# A nanobody against a bacterial HTH cro/C1-type domain-containing protein

Target, an HTH cro/C1-type domain-containing protein: MKDILTVITANREARGWTEYQLAERSGLPQSTISSWYRKNMIPTVPSLEKICHAFGITLSQLFAEGESPVSLTESQAELLDRWARLDEKQQAVIFQLLDIM

Starting nanobody (both chains are numbered sequentially): EVQLLESGGGLVQPGGSLRLSCAASGRISSFDFLAWFRQAPGKERELVSEISSEGRTLYADSVKGRFTISRDNSKNTLYLQMNSLKPEDTAVYYCNAMKNYPIGYYKYWGQGTLVTVSS

Structure prediction before any mutation:
């Protein structure tokens, strides 16, 4: 079973938030969040949706992560930004270039 | 490429005010979070304040009611208004921008600006 509490902690720490700040941003009571860790509970789906909204990610992104979100390098982030601006033909040209390298 | 440059730090008396600015070379509206962090000597870097792309703000308990984060998207600038400064606010203040991607995240950092609160 995926340890969702470890993933939530890693995402919170990536943003520099305390547990209280996660509660504030997600709209969940801090006592609810702290009880998950104290009792090793699996949060409900509605609670996970609020957590993901606070993080600025989707629920599917949260579950797709390993123990923590991937900290990209600057060049990886720039590549993803540039890739997102290309149309399908432009993307195909880039793959052709990579093939001959 | 995004670059962040802080300004507005300096020496100030307790009870005084400073306004920090962080100029960005890219569009700040494209980030999920913009933030100020600080690091005092011998301590870990800590979040001071943050503003989301939707305009929601966060403040560390130690600065609530005294500091105000804001941004001006037309000037690509993030601000921190610091009022009622205390000696414990002495730190290097860093501008931070975070963007989420489908497969991860990236954080941009400025070089920092020193704030010293001393009588």
């Amino acid at each position: 079973m995926k340890d969702i509490l470890t993933v939530i902690t890693a995402n919170r720490e990536a943003r520099g938030w305390t547990e209280y700040q996660l509660a504030e941003r997600s709209g969940l009571p801090q006592s609810t969040i702290s009880s998950w860790y104290r009792k090793n509970m699996i949060p409900t789906v509605p609670s996970l949706e609020k957590i993901c909204h606070a993080f600025g990610i989707t629920l599917s992104q949260l579950f797709a992560e390993g123990e923590s979100p991937v900290s990209l390098t600057e060049s990886q982030a720039e590549l993803l930004d540039r890739w997102a601006r290309l149309d399908e033909k432009q993307q195909a040209v880039i793959f052709q270039l990579l093939d001959i390298m | 490429e995004v670059q962040l440059l802080e300004s507005g730090g300096g020496l100030v008396q307790p009870g005084g005010s400073l306004r920090l600015s962080c100029a960005a070379s890219g569009r700040i509206s494209s980030f999920d979070f913009l933030a100020w962090f600080r690091q005092a000597p011998g301590k870990e870097r800590e979040l001071v304040s943050e503003i989301s792309s939707e305009g929601r703000t966060l403040y560390a308990d130690s600065v609530k009611g005294r500091f105000t984060i804001s941004r001006d998207n037309s000037k690509n600038t993030l601000y921190l208004q610091m009022n009622s400064l205390k000696p414990e606010d002495t730190a290097v203040y860093y501008c931070n921008a975070m963007k989420n991607y489908p497969i991860g995240y990236y954080k941009y950092w400025g070089q920092g600006t020193l704030v010293t609160v001393s009588s």

Every structure and binding effect described here is a computed prediction, and none has been measured.

## CDR2 and the middle of CDR3

The first design makes the edit P102D in the binder's CDR3, and the predicted effect is strongly negative. The proline only grazes target Q61, yet with aspartate the binder has no reliable placement. Proline may help shape the loop in this setting. The starting sequence remains the best design so far.

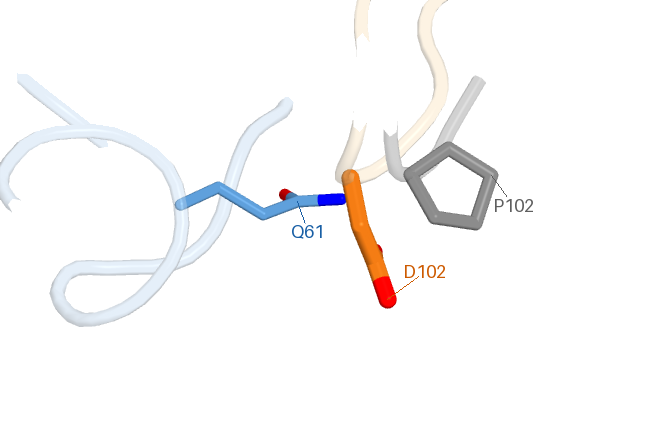
P102D near target Q61, laid onto the earlier pose, with the old side chain gray, the new one orange and target residues blue. Throughout, dashed lines are the polar contacts of just the one model drawn; the discussion ignores those that don't recur across predictions.

R56S, in CDR2, is predicted to be helpful. The arginine barely reaches target E24 and R25, whereas serine hydrogen-bonds to R25 through both its backbone and its side chain. A small, neutral residue probably suits this spot better than a positive charge beside the target's arginine. The edit is carried forward.

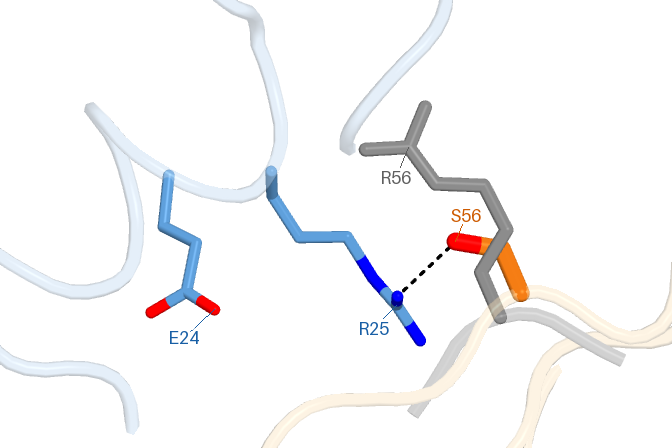
R56S with target E24 and R25.

With G104I in CDR3, predicted binding is greatly reduced. The glycine lightly touches target V70 and L72, and the isoleucine variant finds no dependable pose. The loop may need glycine's small size or its freedom to adopt unusual backbone angles. Glycine stays.

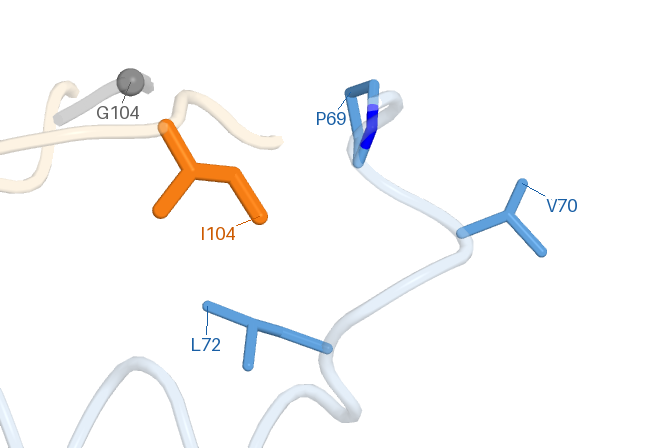
G104I with target P69, V70 and L72.

S52N, in CDR2, comes out ahead in the prediction. Serine hardly meets target R25, but the longer asparagine rests against it, and binder E54 gains a hydrogen bond to target H53. The gain plausibly reflects a closer fit of this loop. The best design so far now carries R56S and S52N.

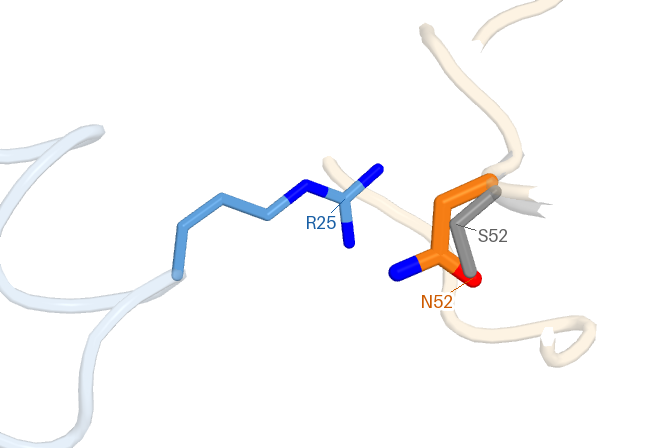
S52N with target R25.

Combining I103F, G104D and Y105N in CDR3 is predicted to be very harmful, and no credible complex forms. Beforehand, binder I103 and G104 skim target V70 and L72, while Y105 lies against target A14, P69, V70 and S71 and makes backbone-to-backbone hydrogen bonds with V70 and L72. Losing the ring or the glycine could disturb that pairing, but the edits cannot be separated. None is kept.

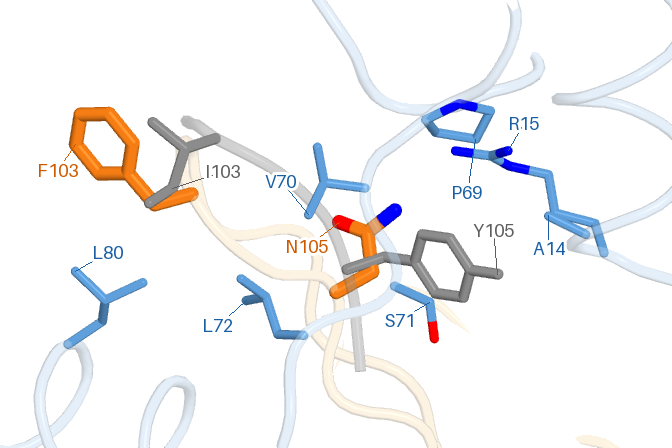
Y105N and I103F, laid onto the earlier pose, with target A14, R15, P69 to L72 and L80.

P102D, now made on the best design so far, comes out behind in the prediction. This time aspartate turns proline's faint contact with target Q61 into a hydrogen bond, while binder F33 gains contact with target R15 and binder E50 with target R25. These additions do not explain the decline, and the edit is dropped.

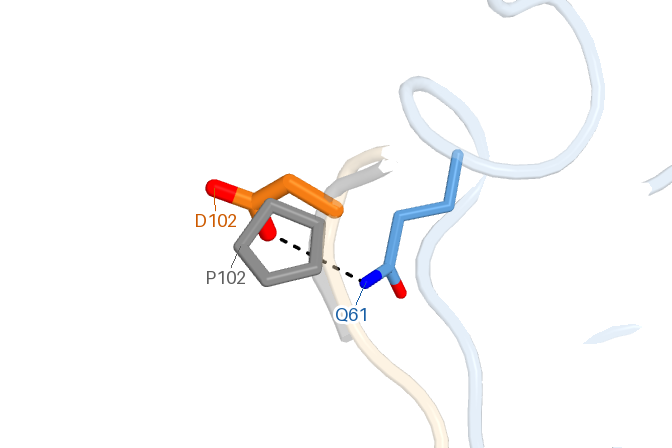
P102D with target Q61.

## CDR1, position 106 and the surrounding contacts

Y106K in CDR3 leaves predicted binding essentially unchanged. Tyrosine covers target L72, T73, E74 and A77, and lysine retains all but L72. Binder Y108 also gains packing and a hydrogen bond with target E74, and binder F37 meets target G16. The ring appears dispensable, perhaps because lysine's long carbon chain covers similar surface. With no clear gain, tyrosine stays.

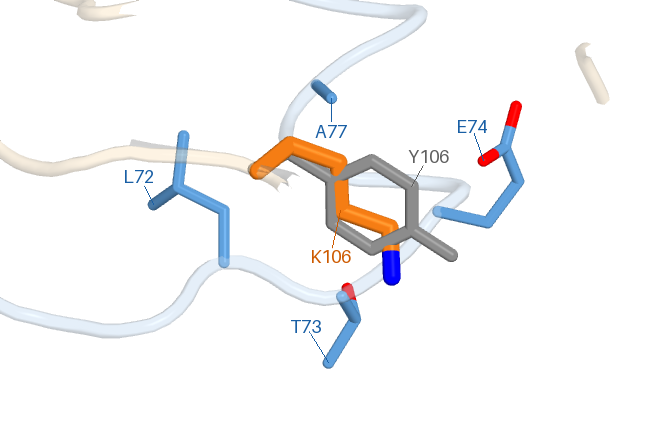
Y106K with target L72, T73, E74 and A77.

S30D, in CDR1, is predicted to be harmless. Neither serine nor aspartate makes lasting contact with the target, so the new charge presumably faces solvent. It offers no advantage and is not adopted.

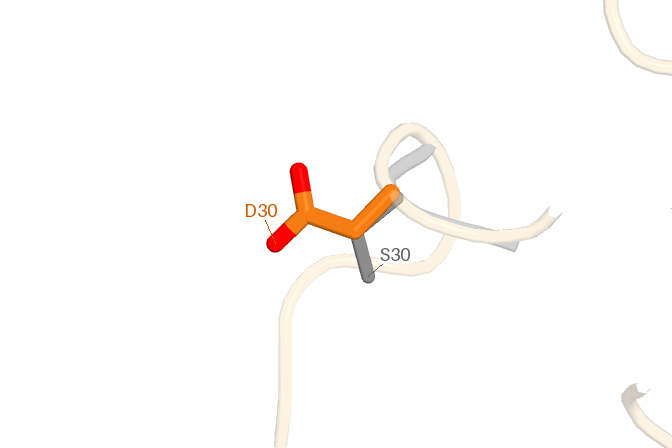
S30D, with no target residue close enough to be drawn.

The next design joins S56F, Y105N and Y106R, and its predicted effect is strongly negative. No trustworthy pose remains. The edits remove the serine that bonds to target R25 and both tyrosines lying along the target's P69 to A77 stretch. Since position 106 tolerates lysine, the other two edits are likelier causes, though neither is tested alone. All are discarded.

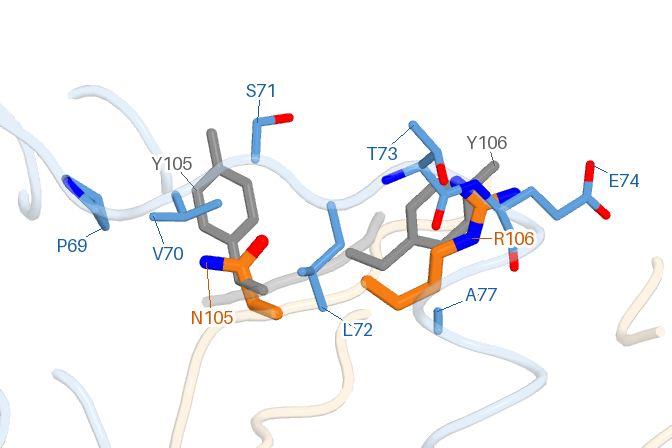
Y105N and Y106R, laid onto the earlier pose, with target P69 to E74 and A77.

Together, F33Y, E50V and Y106K come out far behind in the prediction, with the binder's position left uncertain. In the best design so far, F33 leans on target W17 and F55, while E50 contacts and hydrogen-bonds to W17 and forms a salt bridge with target R25. Valine can supply neither polar interaction. That makes E50V a reasonable suspect, but only Y106K has so far been tried alone. The set is rejected.

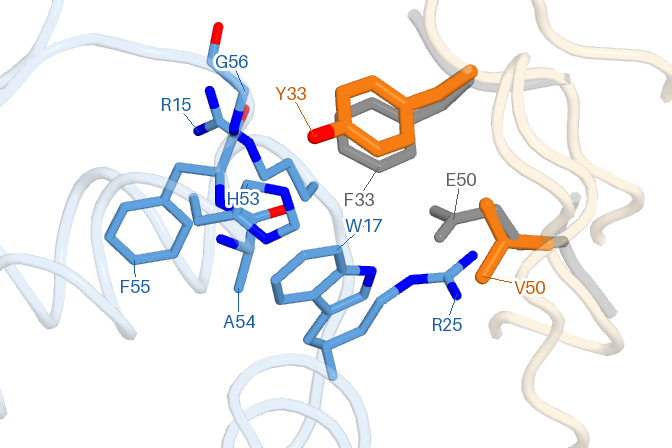
F33Y and E50V, laid onto the earlier pose, with target R15, W17, R25 and H53 to G56.

F33Y alone, in CDR1, reduces predicted binding. Tyrosine preserves phenylalanine's contacts with target W17 and F55 and adds a hydrogen bond to the backbone of target A54. That bond may not repay the cost of taking a hydroxyl out of water. Phenylalanine stays, and the milder loss suggests that F33Y is only part of the previous design's problem.

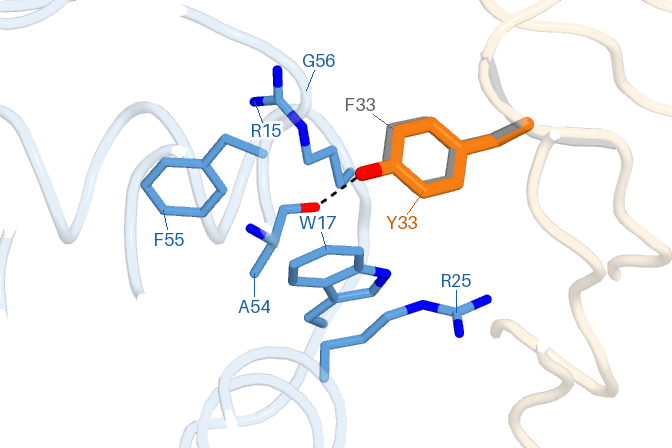
F33Y with target R15, W17, R25, A54, F55 and G56.

For Y106F, the predicted effect is about neutral. Phenylalanine sits against target L72, T73, E74 and A77 just as tyrosine does, so the hydroxyl seems to contribute little. The best design so far keeps Y106.

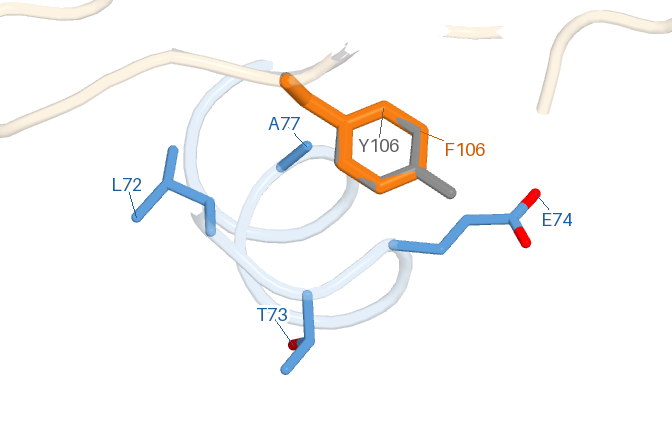
Y106F with target L72, T73, E74 and A77.

## The length of CDR3 and the edge of CDR2

With T57D in CDR2 and N100L and P102D in CDR3, predicted binding is improved. Binder positions 57 and 102 still only brush target R25 and Q61, respectively. N100 hydrogen-bonds to target R15 and the backbone of target F55 and G56, and touches target I57; leucine gives this up and simply rests on G56. Elsewhere, binder F33, F37 and M98 gain contact with target R15, G16 and A14, respectively.

The binder may be settling more closely against this patch, but no single edit can take the credit. P102D is unfavorable alone, so it is either offset or better accommodated here. All three edits join the best design so far.

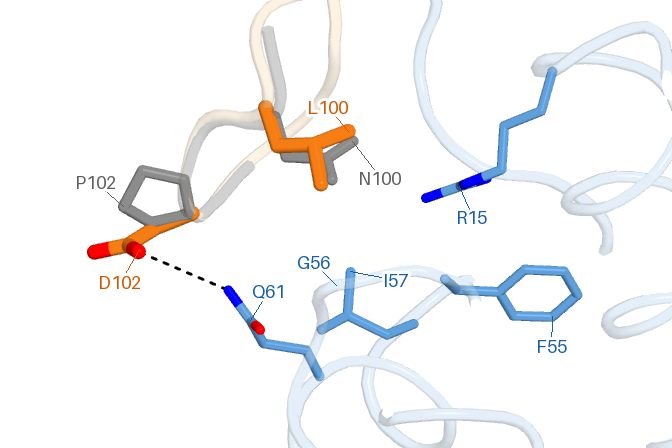
N100L and P102D with target R15, F55, G56, I57 and Q61.

K99Y, in CDR3, is predicted to be very harmful. Lysine forms a salt bridge with target D81, which neutral tyrosine cannot replace, and the variant has no reliable pose. The charge pair probably helps anchor the loop, so lysine is retained.

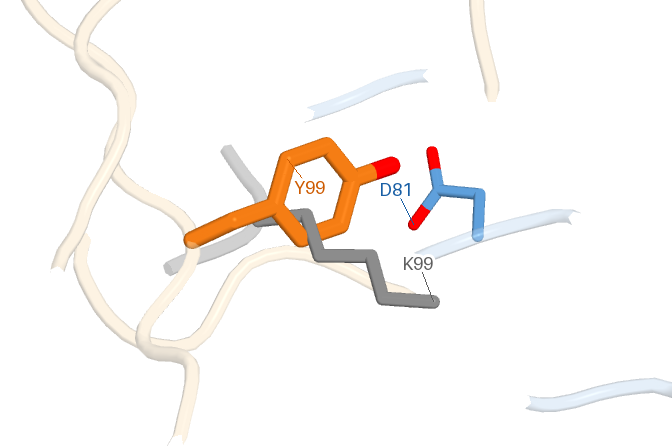
K99Y with target D81.

A design with Y101F, I103R and G104F in CDR3 comes out far behind in the prediction. Phenylalanine at 101 keeps contact with target L72 and L80 but loses target A77 and D81, including the hydrogen bond to D81. Arginine at 103 trades isoleucine's packing against L72 and L80 for hydrogen bonds to the backbone of target E67 and V70.

Phenylalanine at 104 presses on target V70 and L72, which glycine only skims. Binder Y106 gains contact with L72, while binder F37 loses target G16. The new contacts apparently fail to replace the original fit, though the blame cannot be divided. None of these edits is kept.

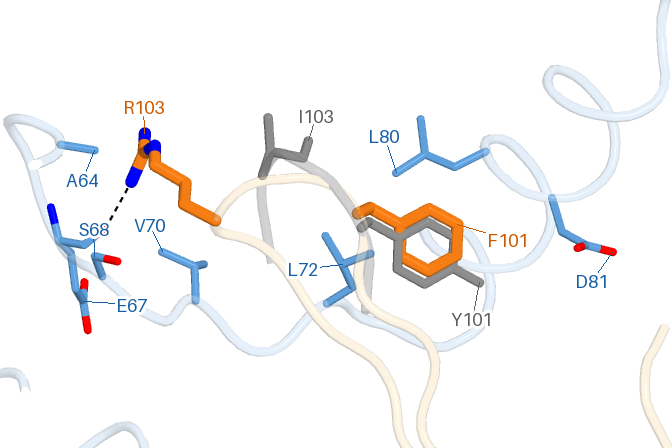
Y101F and I103R with target A64, E67, S68, V70, L72, L80 and D81.

M98L, in CDR3, greatly reduces predicted binding. Methionine spans target A14 and R15, whereas leucine reaches only R15, and binder L58 also loses contact with target W17. The flexible, unbranched methionine may fit where a branched side chain shifts the interface. Methionine stays.

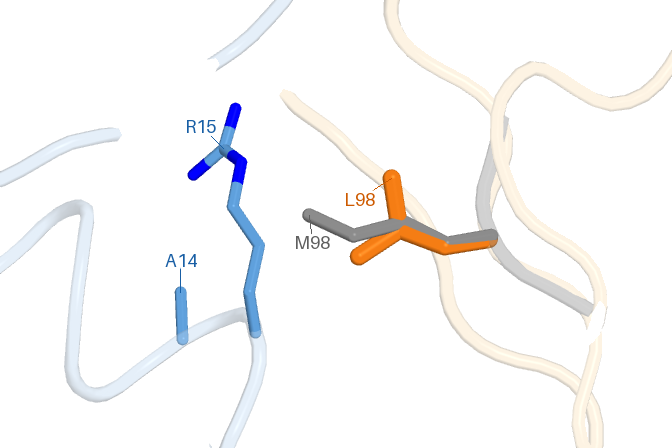
M98L with target A14 and R15.

The predicted effect of E54D, in CDR2, is strongly negative. Glutamate hydrogen-bonds to target H53, while the aspartate variant cannot be placed with confidence. The charge is the same, so the shorter reach is a possible cause. Glutamate is retained.

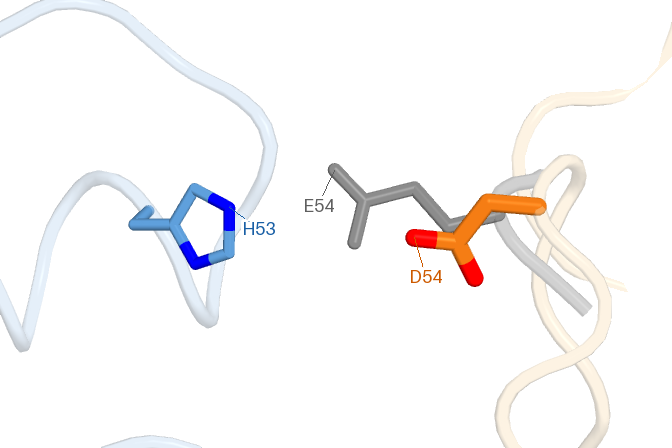
E54D, laid onto the earlier pose, with target H53.

K107I, in CDR3, is predicted to be highly harmful. Lysine hydrogen-bonds to the backbone of target A14, and with isoleucine no dependable complex emerges. A branched, nonpolar side chain has no donor group to offer, which may explain the loss. The edit is dropped.

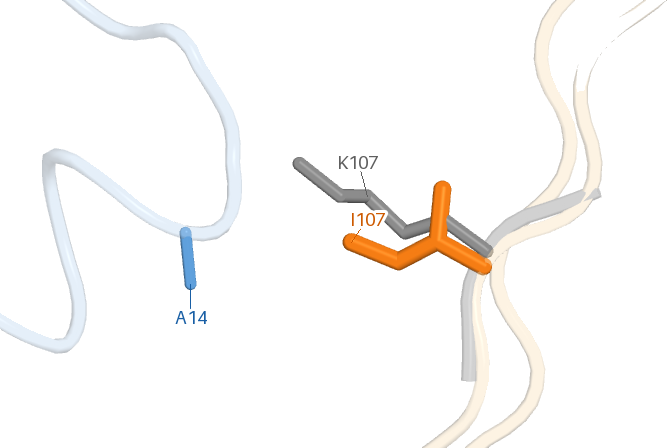
K107I, laid onto the earlier pose, with target A14.

When E54D, L58Q and K107L are combined, predicted binding is sharply reduced and the pose is unresolved. The edits alter the binder residues that bond to target H53 and A14, and put a polar glutamine where L58 lies across target W17, Q21, E24 and R25. E54D is already damaging alone, so the separate effects of the others remain unknown. None is carried forward.

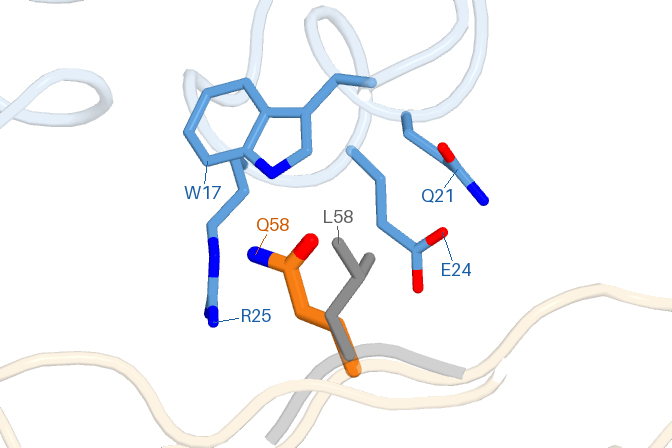
L58Q, laid onto the earlier pose, with target W17, Q21, E24 and R25.

## What this target wants from a binder

The best design overall carries S52N, R56S, T57D, N100L and P102D. It comes out far ahead of the start in the prediction, and its modelled interface is confident.

Final sequence: EVQLLESGGGLVQPGGSLRLSCAASGRISSFDFLAWFRQAPGKERELVSEINSEGSDLYADSVKGRFTISRDNSKNTLYLQMNSLKPEDTAVYYCNAMKLYDIGYYKYWGQGTLVTVSS

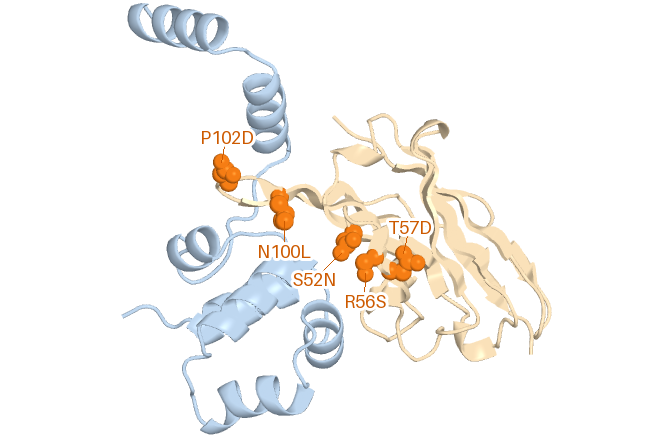
The final complex, with the target pale blue, the binder pale orange and side chains that differ from the start as orange spheres.

Around target W17, R25 and F55, the predictions favor a plain aromatic ring at binder position 33 and compact, neutral polar residues at 52 and 56. Binder E50 supplies the salt bridge to R25 and L58 a nonpolar cover, although neither is tested alone. Target H53 is better served by glutamate than aspartate at binder position 54.

In CDR3, the predictions favor flexible methionine at 98 and lysine at 107 beside target A14, lysine at 99 opposite target D81, and glycine at 104. Binder Y101, I103 and Y105 cover the target surface around V70, L72 and L80, with evidence for keeping them coming from contacts and combined edits. D57, L100 and D102 are supported only as a group. Position 106 accepts tyrosine, phenylalanine or lysine, and position 30 accepts serine or aspartate.

The predictions argue against adding bulk at 104, branching at 98, shortening E54, or replacing K99 or K107 with uncharged bulky residues. An added hydrogen bond is also no guarantee: F33Y and the lone P102D each gain one while predicted binding falls.